The target is the AP-4 complex subunit sigma of Arabidopsis thaliana.

Target sequence: MGIRFILMVNKQGQTRLAQYYEWLTLEERRALEGEIVRKCLARNDQQCSFVEHRNYKIVYRRYASLFFMVGVDDDENELAILEFIHLLVETMDKHFGNVCELDIMFHLEKAHFMLEEMVMNGCIVETSKANILSPIQLMDKAH

Starting nanobody, numbered sequentially rather than by an antibody scheme: EVQLVESGGGLVQPGGSLTLSCAASGFTFSDYNMAWYRQAPGKKRELVAGILNTRPPEYMDSVKGRFTISRDNAKNSVYLQMNSLRAEDTAVYYCAAEIYLLLPGGDDWDYWGQGTLVTVSS

Modelled complex:
């Protein structure tokens, strides 16, 4: 079934972005995020970037102050998810130039637009940085 | 050794102004993004303003129009001009240097100062 959710969380445990591809109540989302964040932030850098939680596999990767955490089902390829995370960061870097956590905090809508181009119904459908960014660049020029 | 040293905090009346300064050393200042955060008693640390090296300053809505962030790369310093201060601006203010997400991996890639206290009170 693919990607179930994507989280961007800083090292203090604050969620900067959450994108879900399955329906959960707000209470369920808060509980899930709290538990996943605690598990992932408690691990040291030498542990593998995969952890199981409930019926999810959590694939995560740290970039400086920000952790990218992707919940997937058992059928998903964890290495492909790590590559997806890196592609997302590279796509943001191409758009913002030297991307950092602040860019996401001030421009959350653009991060969501990039994810909407990359992932449809939990499936990775676009992997070209140029194609991901083209709609955003057209919108910026119209204004 | 990386150091960020804040100064300029103090007691000020509502409607008053303060200028905070942050002196940086131990890293290539012009390559880093700089930000001010604040933490009120019993609350989480929150972003106030950011100034990225190649882009215009940005502000959280709660301080837009009242606060101005600036940087002087020649002096390795970042500043926060705070005008029209309110009681809710009372907090410890922290200077932070933030690294790019795509730099090679390591332990901790962001640097923080020890903070300067701002109290807005009659």
């Amino acid at each position: 079934m693919g990607i179930r959710f994507i989280l961007m969380v800083n090292k203090q445990g604050q969620t900067r972005l959450a994108q879900y591809y399955e329906w959960l109540t707000l209470e369920e989302r808060r509980a899930l995020e709290g538990e996943i964040v605690r598990k992932c932030l408690a691990r040291n850098d030498q542990q593998c970037s995969f952890v199981e939680h409930r019926n999810y596999k959590i694939v995560y990767r740290r970039y400086a102050s920000l952790f990218f955490m992707v919940g997937v089902d058992d059928d998903e390829n964890e290495l492909a998810i790590l590559e997806f995370i890196h592609l997302l960061v590279e796509t943001m870097d191409k758009h913002f130039g030297n991307v950092c956590e602040l860019d996401i905090m001030f421009h959350l809508e653009k991060a969501h637009f990039m994810l909407e181009e990359m992932v449809m119904n939990g499936c990775i459908v676009e992997t070209s940085k140029a194609n991901i960014l083209s709609p955003i660049q057209l919108m910026d020029k119209a204004h | 050794e990386v150091q960020l040293v804040e100064s300029g905090g103090g007691l000020v009346q509502p409607g008053g102004s303060l200028t905070l300064s942050c002196a940086a050393s131990g890293f290539t200042f012009s390559d880093y993004n700089m930000a001010w955060y604040r933490q009120a008693p019993g609350k989480k640390r929150e972003l106030v303003a950011g100034i990225l090296n190649t882009r215009p300053p940005e502000y959280m809505d709660s301080v837009k129009g009242r606060f101005t962030i600036s940087r002087d790369n020649a002096k390795n310093s970042v500043y926060l001009q705070m005008n029209s201060l309110r009681a809710e601006d009372t907090a410890v203010y922290y200077c932070a240097a933030e690294i790019y997400l795509l730099l090679p991996g390591g332990d901790d890639w962001d640097y923080w100062g020890q903070g300067t206290l701002v109290t807005v009170s009659s």

All structures and outcomes here are computational predictions, assessed at the binding interface and not measured.

Candidate 1 is E58H/I99Y. In the starting design, the first baseline, CDR2 residue E58 touches target F106 and hydrogen-bonds to H107, while CDR3 residue I99 rests on target A64. Of the two designs, the baseline is the better predicted binder. H58 keeps only target F106, and Y99 leaves target A64. Thinner contact at either site could explain the drop.

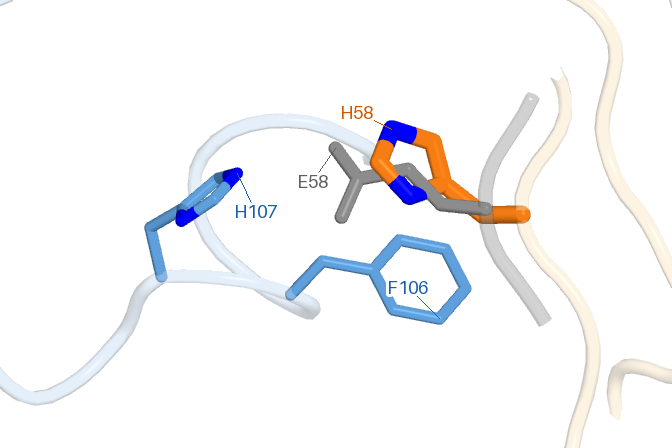
E58H beside target F106 and H107, with the old side chain gray, the new one orange and target residues blue. In every panel, a dashed line is a polar contact in that particular model; the text goes by what most predictions agree on, which may be fewer bonds.

Candidate 2 is L52F/E58Y/E98D. Binder L52 lies against target C100 and L102, while E58 and E98 sit near like charges, target D103 and E101 respectively. Predicted binding is probably weaker, and the baseline stays. D98 hydrogen-bonds to the target backbone and F52 reaches target F106, but Y58 touches only that same ring. Binder R55 loses its salt bridge to target D103, which may outweigh the gains.

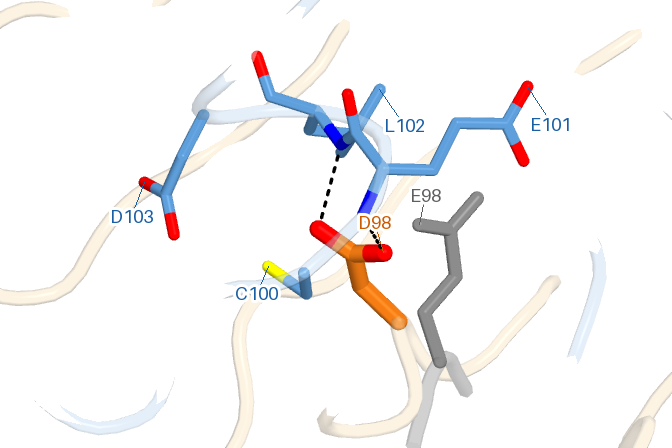
E98D with target C100, E101, L102 and D103.

Candidate 3 is R55Q/L102F/D108Y. Binder R55 engages target F96 and D103, binder L102 lies against target Y63, V89, E90 and D93, and D108 grazes target K11 and R62. Modeling suggests that these changes greatly loosen binding. No reliable pose emerges, so contacts cannot say which change is responsible.

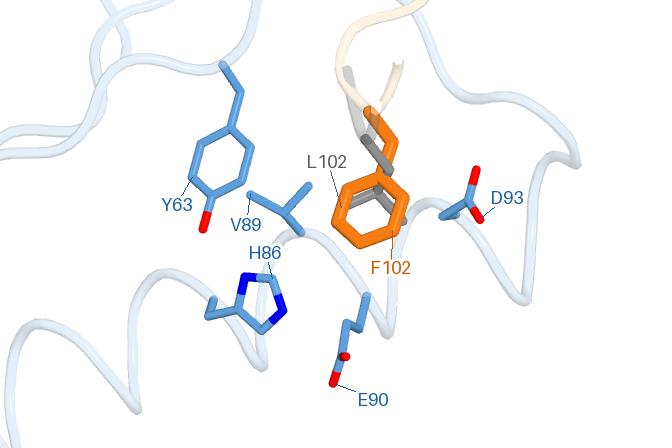
Binder L102F with target Y63, H86, V89, E90 and D93.

Candidate 4 is N33F/L102F. N33, in CDR1, touches target C100, and binder L102 sits between target Y63 and the helix carrying V89. With these changes, predicted affinity holds about steady, and neither is kept. F33 adds target L102 and F106, while F102 trades target Y63 for H86. Phenylalanine seems tolerable at binder 102 here, which points tentatively to R55Q or D108Y as the trouble in candidate 3.

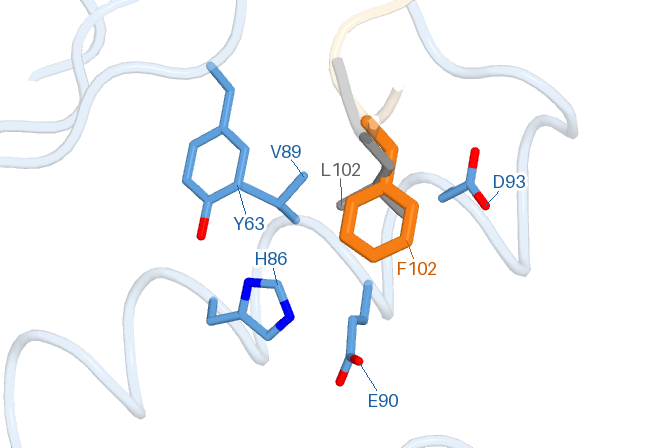
Binder L102F near target Y63 and helix residues H86, V89, E90 and D93.

Candidate 5 is R55H/E98M/I99F. R55 forms a salt bridge with target D103, E98 touches target L102, and I99 meets target A64. The set likely leaves complex formation about unaffected, so the baseline stands. H55 makes little contact, M98 lies against target C100 and L102, and F99 keeps target A64. Removing the acid near target E101 may offset the lost arginine contacts.

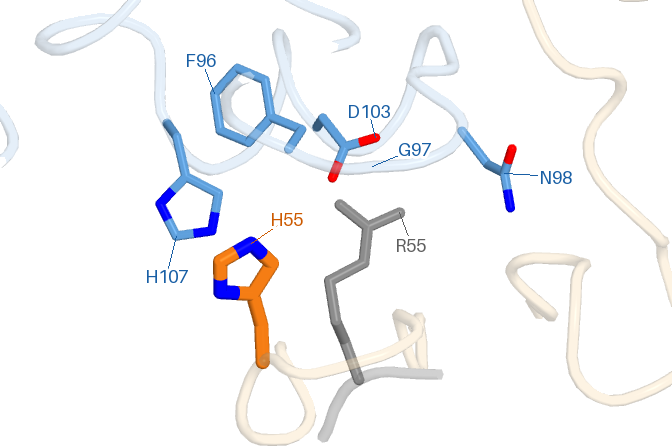
R55H with target F96, G97, N98, D103 and H107.

Candidate 6 is E58Y/I99Y. E58 contacts target F106 and H107, close to the negative charge of D103, and I99 touches target A64. The variant is by far the better predicted binder and becomes the baseline. Y58 spreads across target L102, D103, F106 and H107, hydrogen-bonding to D103 and H107, while Y99 hardly engages. Candidate 1 differs only at binder 58, so tyrosine beats histidine in this background, plausibly through its longer reach and hydroxyl.

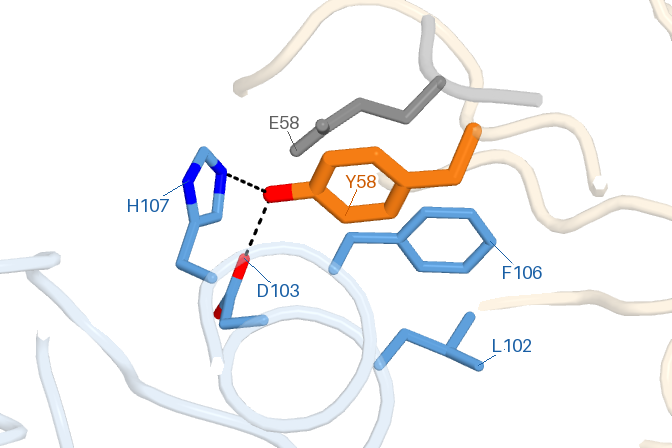
E58Y with target L102, D103, F106 and H107.

Candidate 7 is E98Q/Y100G/W109Y, all in CDR3. E98 sits near target E101, Y100 leans on target N98, and W109 has no consistent partner. Predicted binding is much weaker. The binder cannot be placed with confidence, leaving no contacts to explain the result, though a glycine might make the loop too flexible in this combination.

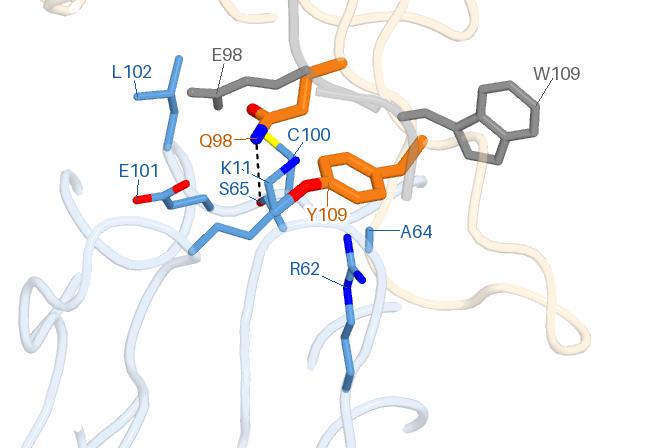
W109Y and E98Q with target K11, R62, A64, S65, C100, E101 and L102.

Candidate 8 is Y58E/E98Q. Y58 hydrogen-bonds to target D103 and H107, and E98 faces the acidic target E101. The modeled complex suggests that the pair loosens binding. Q98 hydrogen-bonds to target E101 and the L102 backbone, but E58 covers less surface and returns a negative charge beside target D103. Here that cost apparently exceeds the gain.

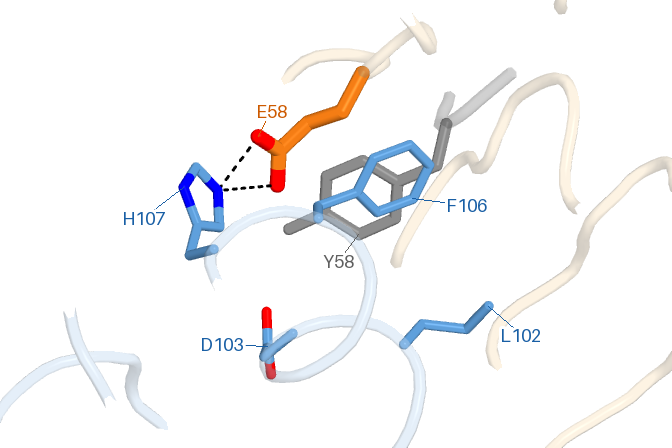
Y58E with target L102, D103, F106 and H107.

Candidate 9 is L52F/Y58E/E98Q, the same pair plus a change at L52, which touches target C100 and L102. Computed affinity stays roughly level with the baseline, which is retained. F52 meets target L102, D103 and F106, and E58 no longer crowds the charge of target D103. Only L52F separates this from candidate 8, so phenylalanine appears to recover the loss, perhaps by covering more of the target helix.

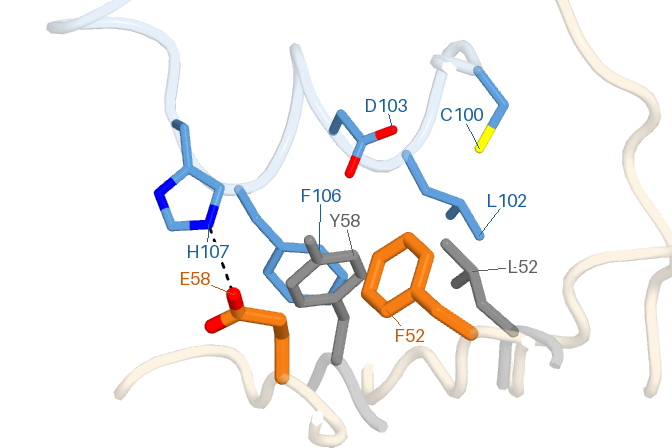
Y58E and L52F with target C100, L102, D103, F106 and H107.

Candidate 10 is N33A/L52F/E98Q. N33 only brushes target C100, L52 contacts target C100 and L102, and E98 remains near target E101. The changes likely favor complex formation, and all are carried forward. F52 adds target D103, Q98 rests on target E101 and hydrogen-bonds to the L102 backbone, and A33 stays peripheral. A broader ring and relief of charge repulsion are plausible causes, though no change is isolated.

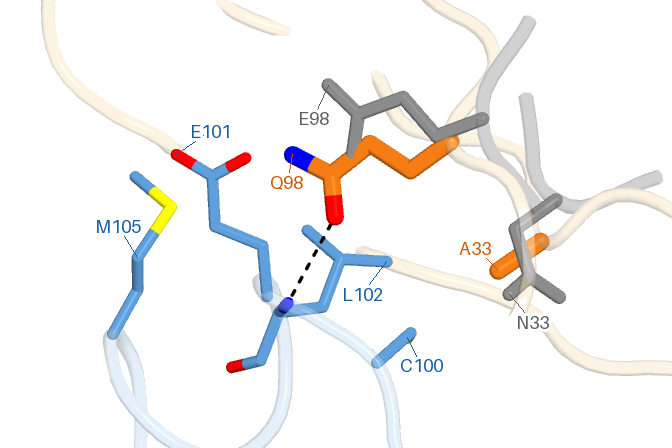
E98Q and N33A with target C100, E101, L102 and M105.

Candidate 11 is Y58E/Y99I/Y100G. Y58 hydrogen-bonds to target D103, Y99 now touches target A64, and Y100 covers target N98 and C100. Neither design is clearly the better predicted binder, so the baseline stays. E58 hydrogen-bonds to target H107, while I99 and G100 make only glancing contact. Gains elsewhere, including binder M60 on target F106 and binder W109 on target R62, may compensate.

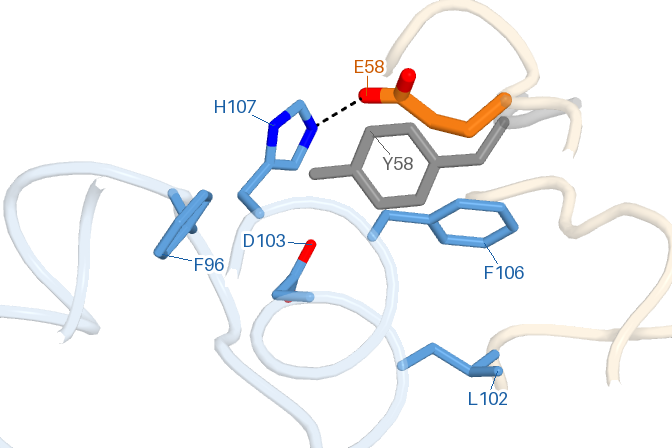
Y58E with target F96, L102, D103, F106 and H107.

Candidate 12 is Y58E/L102P. Y58 lies over target D103, F106 and H107, and binder L102 contacts target Y63, V89, E90 and D93. Binding is predicted to be weaker. Of the leucine's partners, P102 retains only D93. Since Y58E is tolerated in candidate 11, proline is the likelier cause: it offers less nonpolar reach and restricts the loop backbone.

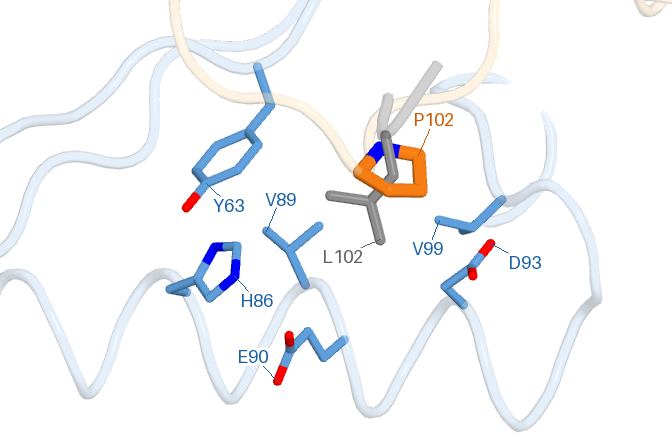
Binder L102P with target Y63, H86, V89, E90, D93 and V99.

Candidate 13 is G50V/Y100L. G50, in CDR2, scarcely reaches target L102 and F106, and Y100 covers target N98 and C100. The model suggests that the pair loosens binding sharply. L100 keeps only target N98. V50 presses on target L102 and F106, but binder A35 loses target L102, and binder Y37 and L47 lose target M105. The branched side chain may prop the surfaces apart.

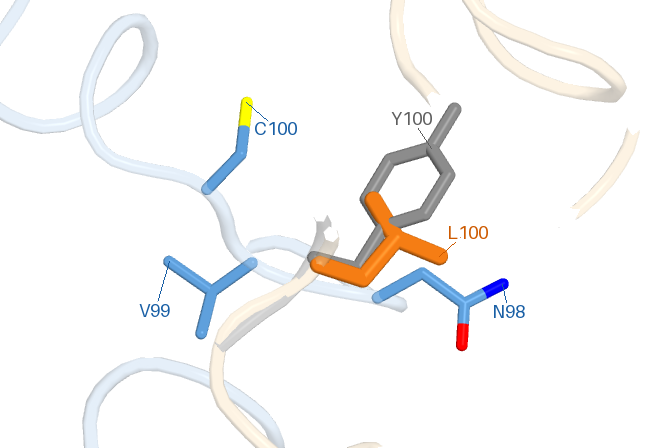
Y100L with target N98, V99 and C100.

Candidate 14 is Y58E/Y99I/W109Y. Y58 hydrogen-bonds to target D103, Y99 rests on target A64, and W109 touches target K11. Predicted affinity rises slightly, making this the baseline. E58 hydrogen-bonds to target H107, I99 keeps target A64, and Y109 only skims target K11. The benefit may be indirect, as binder D108 gains a salt bridge to target R62 and binder M60 regains target F106.

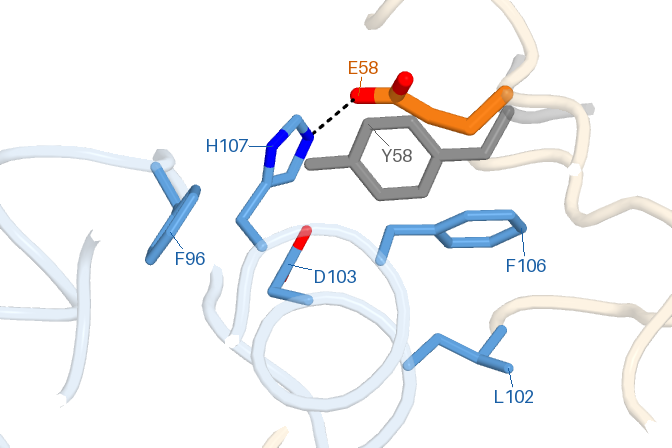
Y58E among target F96, L102, D103, F106 and H107.

Candidate 15 is E58L/I99R/Y100G. E58 hydrogen-bonds to target H107, I99 meets target A64, and Y100 lies along target N98 and C100. The set likely disfavors complex formation. L58 still touches target F106 and H107 but has no polar group, and R99 and G100 hardly engage. Y100G is tolerated in candidate 11, so the other changes, or the accumulated losses, may be responsible.

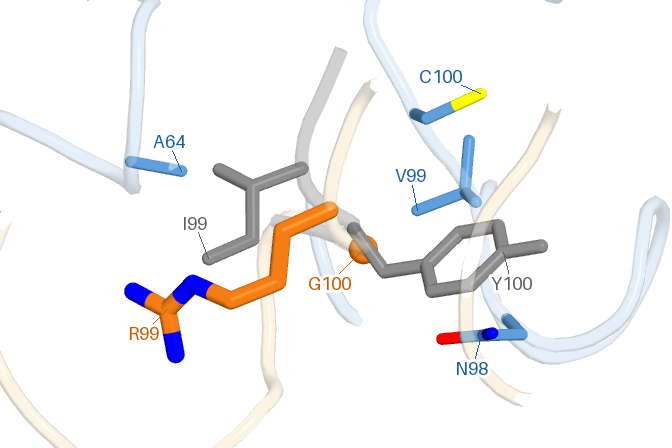
Y100G and I99R with target A64, N98, V99 and C100.

Candidate 16 is F52Y/L102K. F52 contacts target C100 and L102, while the binder's own L102 occupies the patch around target Y63 and V89. The baseline is the better predicted binder of the two. Y52 gains a hydrogen bond to target D103, but K102 merely grazes target Y63 and forms no salt bridge with E90 or D93. As with proline, losing a sizable hydrophobic side chain seems costly.

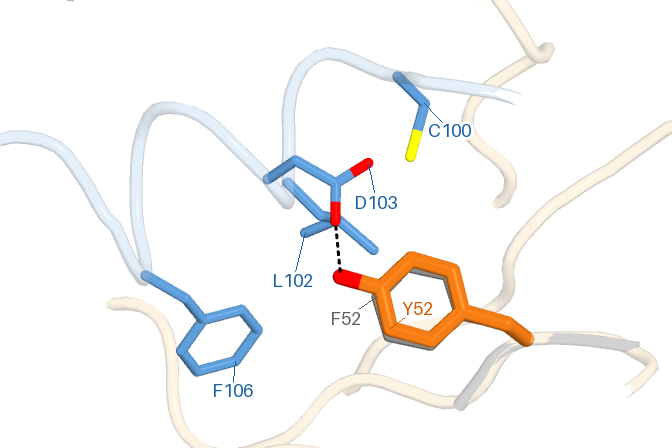
F52Y with target C100, L102, D103 and F106.

Candidate 17 is G50I/F52Y/Y109D. G50 lies just within reach of target L102 and F106, F52 touches target C100 and L102, and Y109 brushes target K11. Predicted binding is far weaker. D109 forms salt bridges with target K11 and R62, and Y52 hydrogen-bonds to target D103. However, I50 meets target L102 and F106 while binder A35 and Y37 lose their contacts. This echoes candidate 13 and suggests that bulk at binder 50 acts as a wedge.

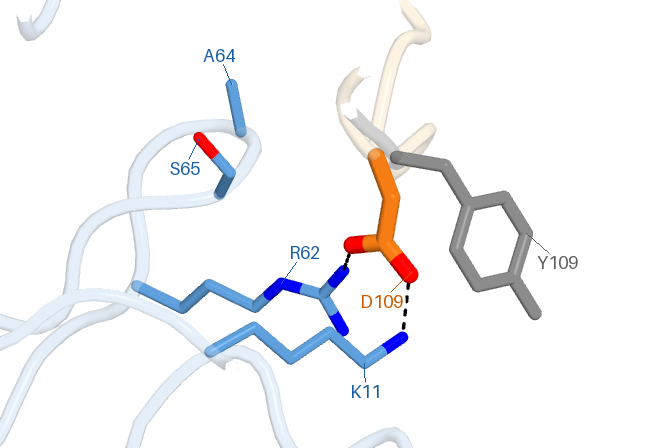
Y109D with target K11, R62, A64 and S65.

Candidate 18 is E58Y/I99L/D108E. E58 contacts target F106 and H107, I99 touches target A64, and D108 pairs with the charges of target K11 and R62. Expected affinity falls. Y58 again hydrogen-bonds to target D103 and L99 keeps target A64, but E108 finds no stable partner. The lost salt bridges, together with lost contacts from binder A35, Y37 and M60, may outweigh what the tyrosine adds.

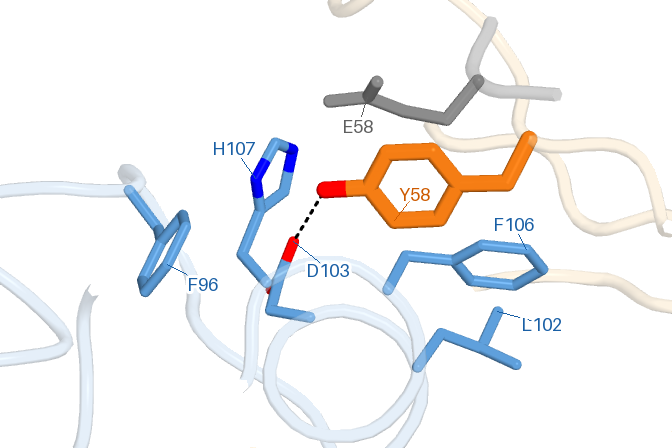
E58Y with target F96, L102, D103, F106 and H107.

Candidate 19 is Y100A/D108E. Y100 covers target N98 and C100, and D108 bridges target K11 and R62. The pair likely leaves complex formation about unchanged and is not kept. A100 still touches target N98, and E108 contacts target K11 and S65 without salt bridges. New hydrogen bonds from binder G106 and D107 to target A64 and Q47 may make up the difference.

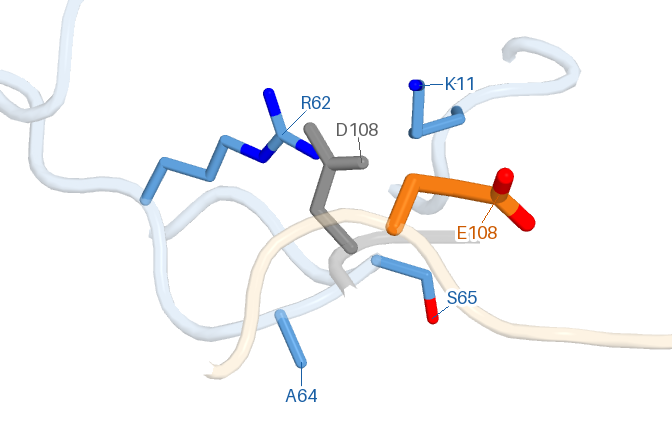
D108E with target K11, R62, A64 and S65.

The best design overall is candidate 14. It differs from the start by N33A/L52F/E98Q/W109Y and is predicted to bind far better, with a confidently modeled interface.

Final sequence: EVQLVESGGGLVQPGGSLTLSCAASGFTFSDYAMAWYRQAPGKKRELVAGIFNTRPPEYMDSVKGRFTISRDNAKNSVYLQMNSLRAEDTAVYYCAAQIYLLLPGGDDYDYWGQGTLVTVSS

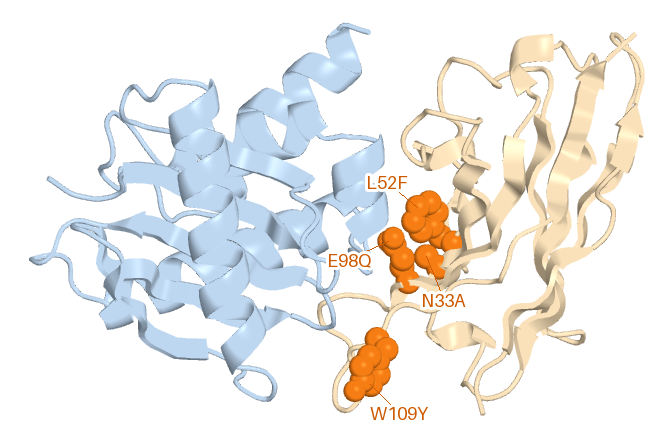
The whole final complex, with the target pale blue, the binder pale orange and side chains that differ from the start as orange spheres.

The predictions favor a binder that covers two largely hydrophobic patches. At one, binder L101, never varied, nestles among target Y63, L66, F68 and V89 and pairs backbones with V99. Beside it, binder 102 suits leucine or phenylalanine. At the other, target L102, M105 and F106 meet binder A35, Y37, L47, F52 and M60, with phenylalanine preferred over leucine at binder 52 and G50 apparently allowing a close fit.

Around these patches, the favored design uses R55 against target D103 and the F96 to N98 backbone, a neutral Q98 beside target E101, and D108 between target K11 and R62, although some combinations tolerate replacing R55 or D108. Binder 58 does best with tyrosine or glutamate, depending on its neighbors, hydrogen-bonding to target D103 or H107. Preferences at binder 33, 99, 100 and 109 are less clear. The predictions argue against branched side chains at binder 50 and proline or lysine at binder 102, though each appears only alongside other changes, and against gaining polar bonds at the expense of close hydrophobic contact.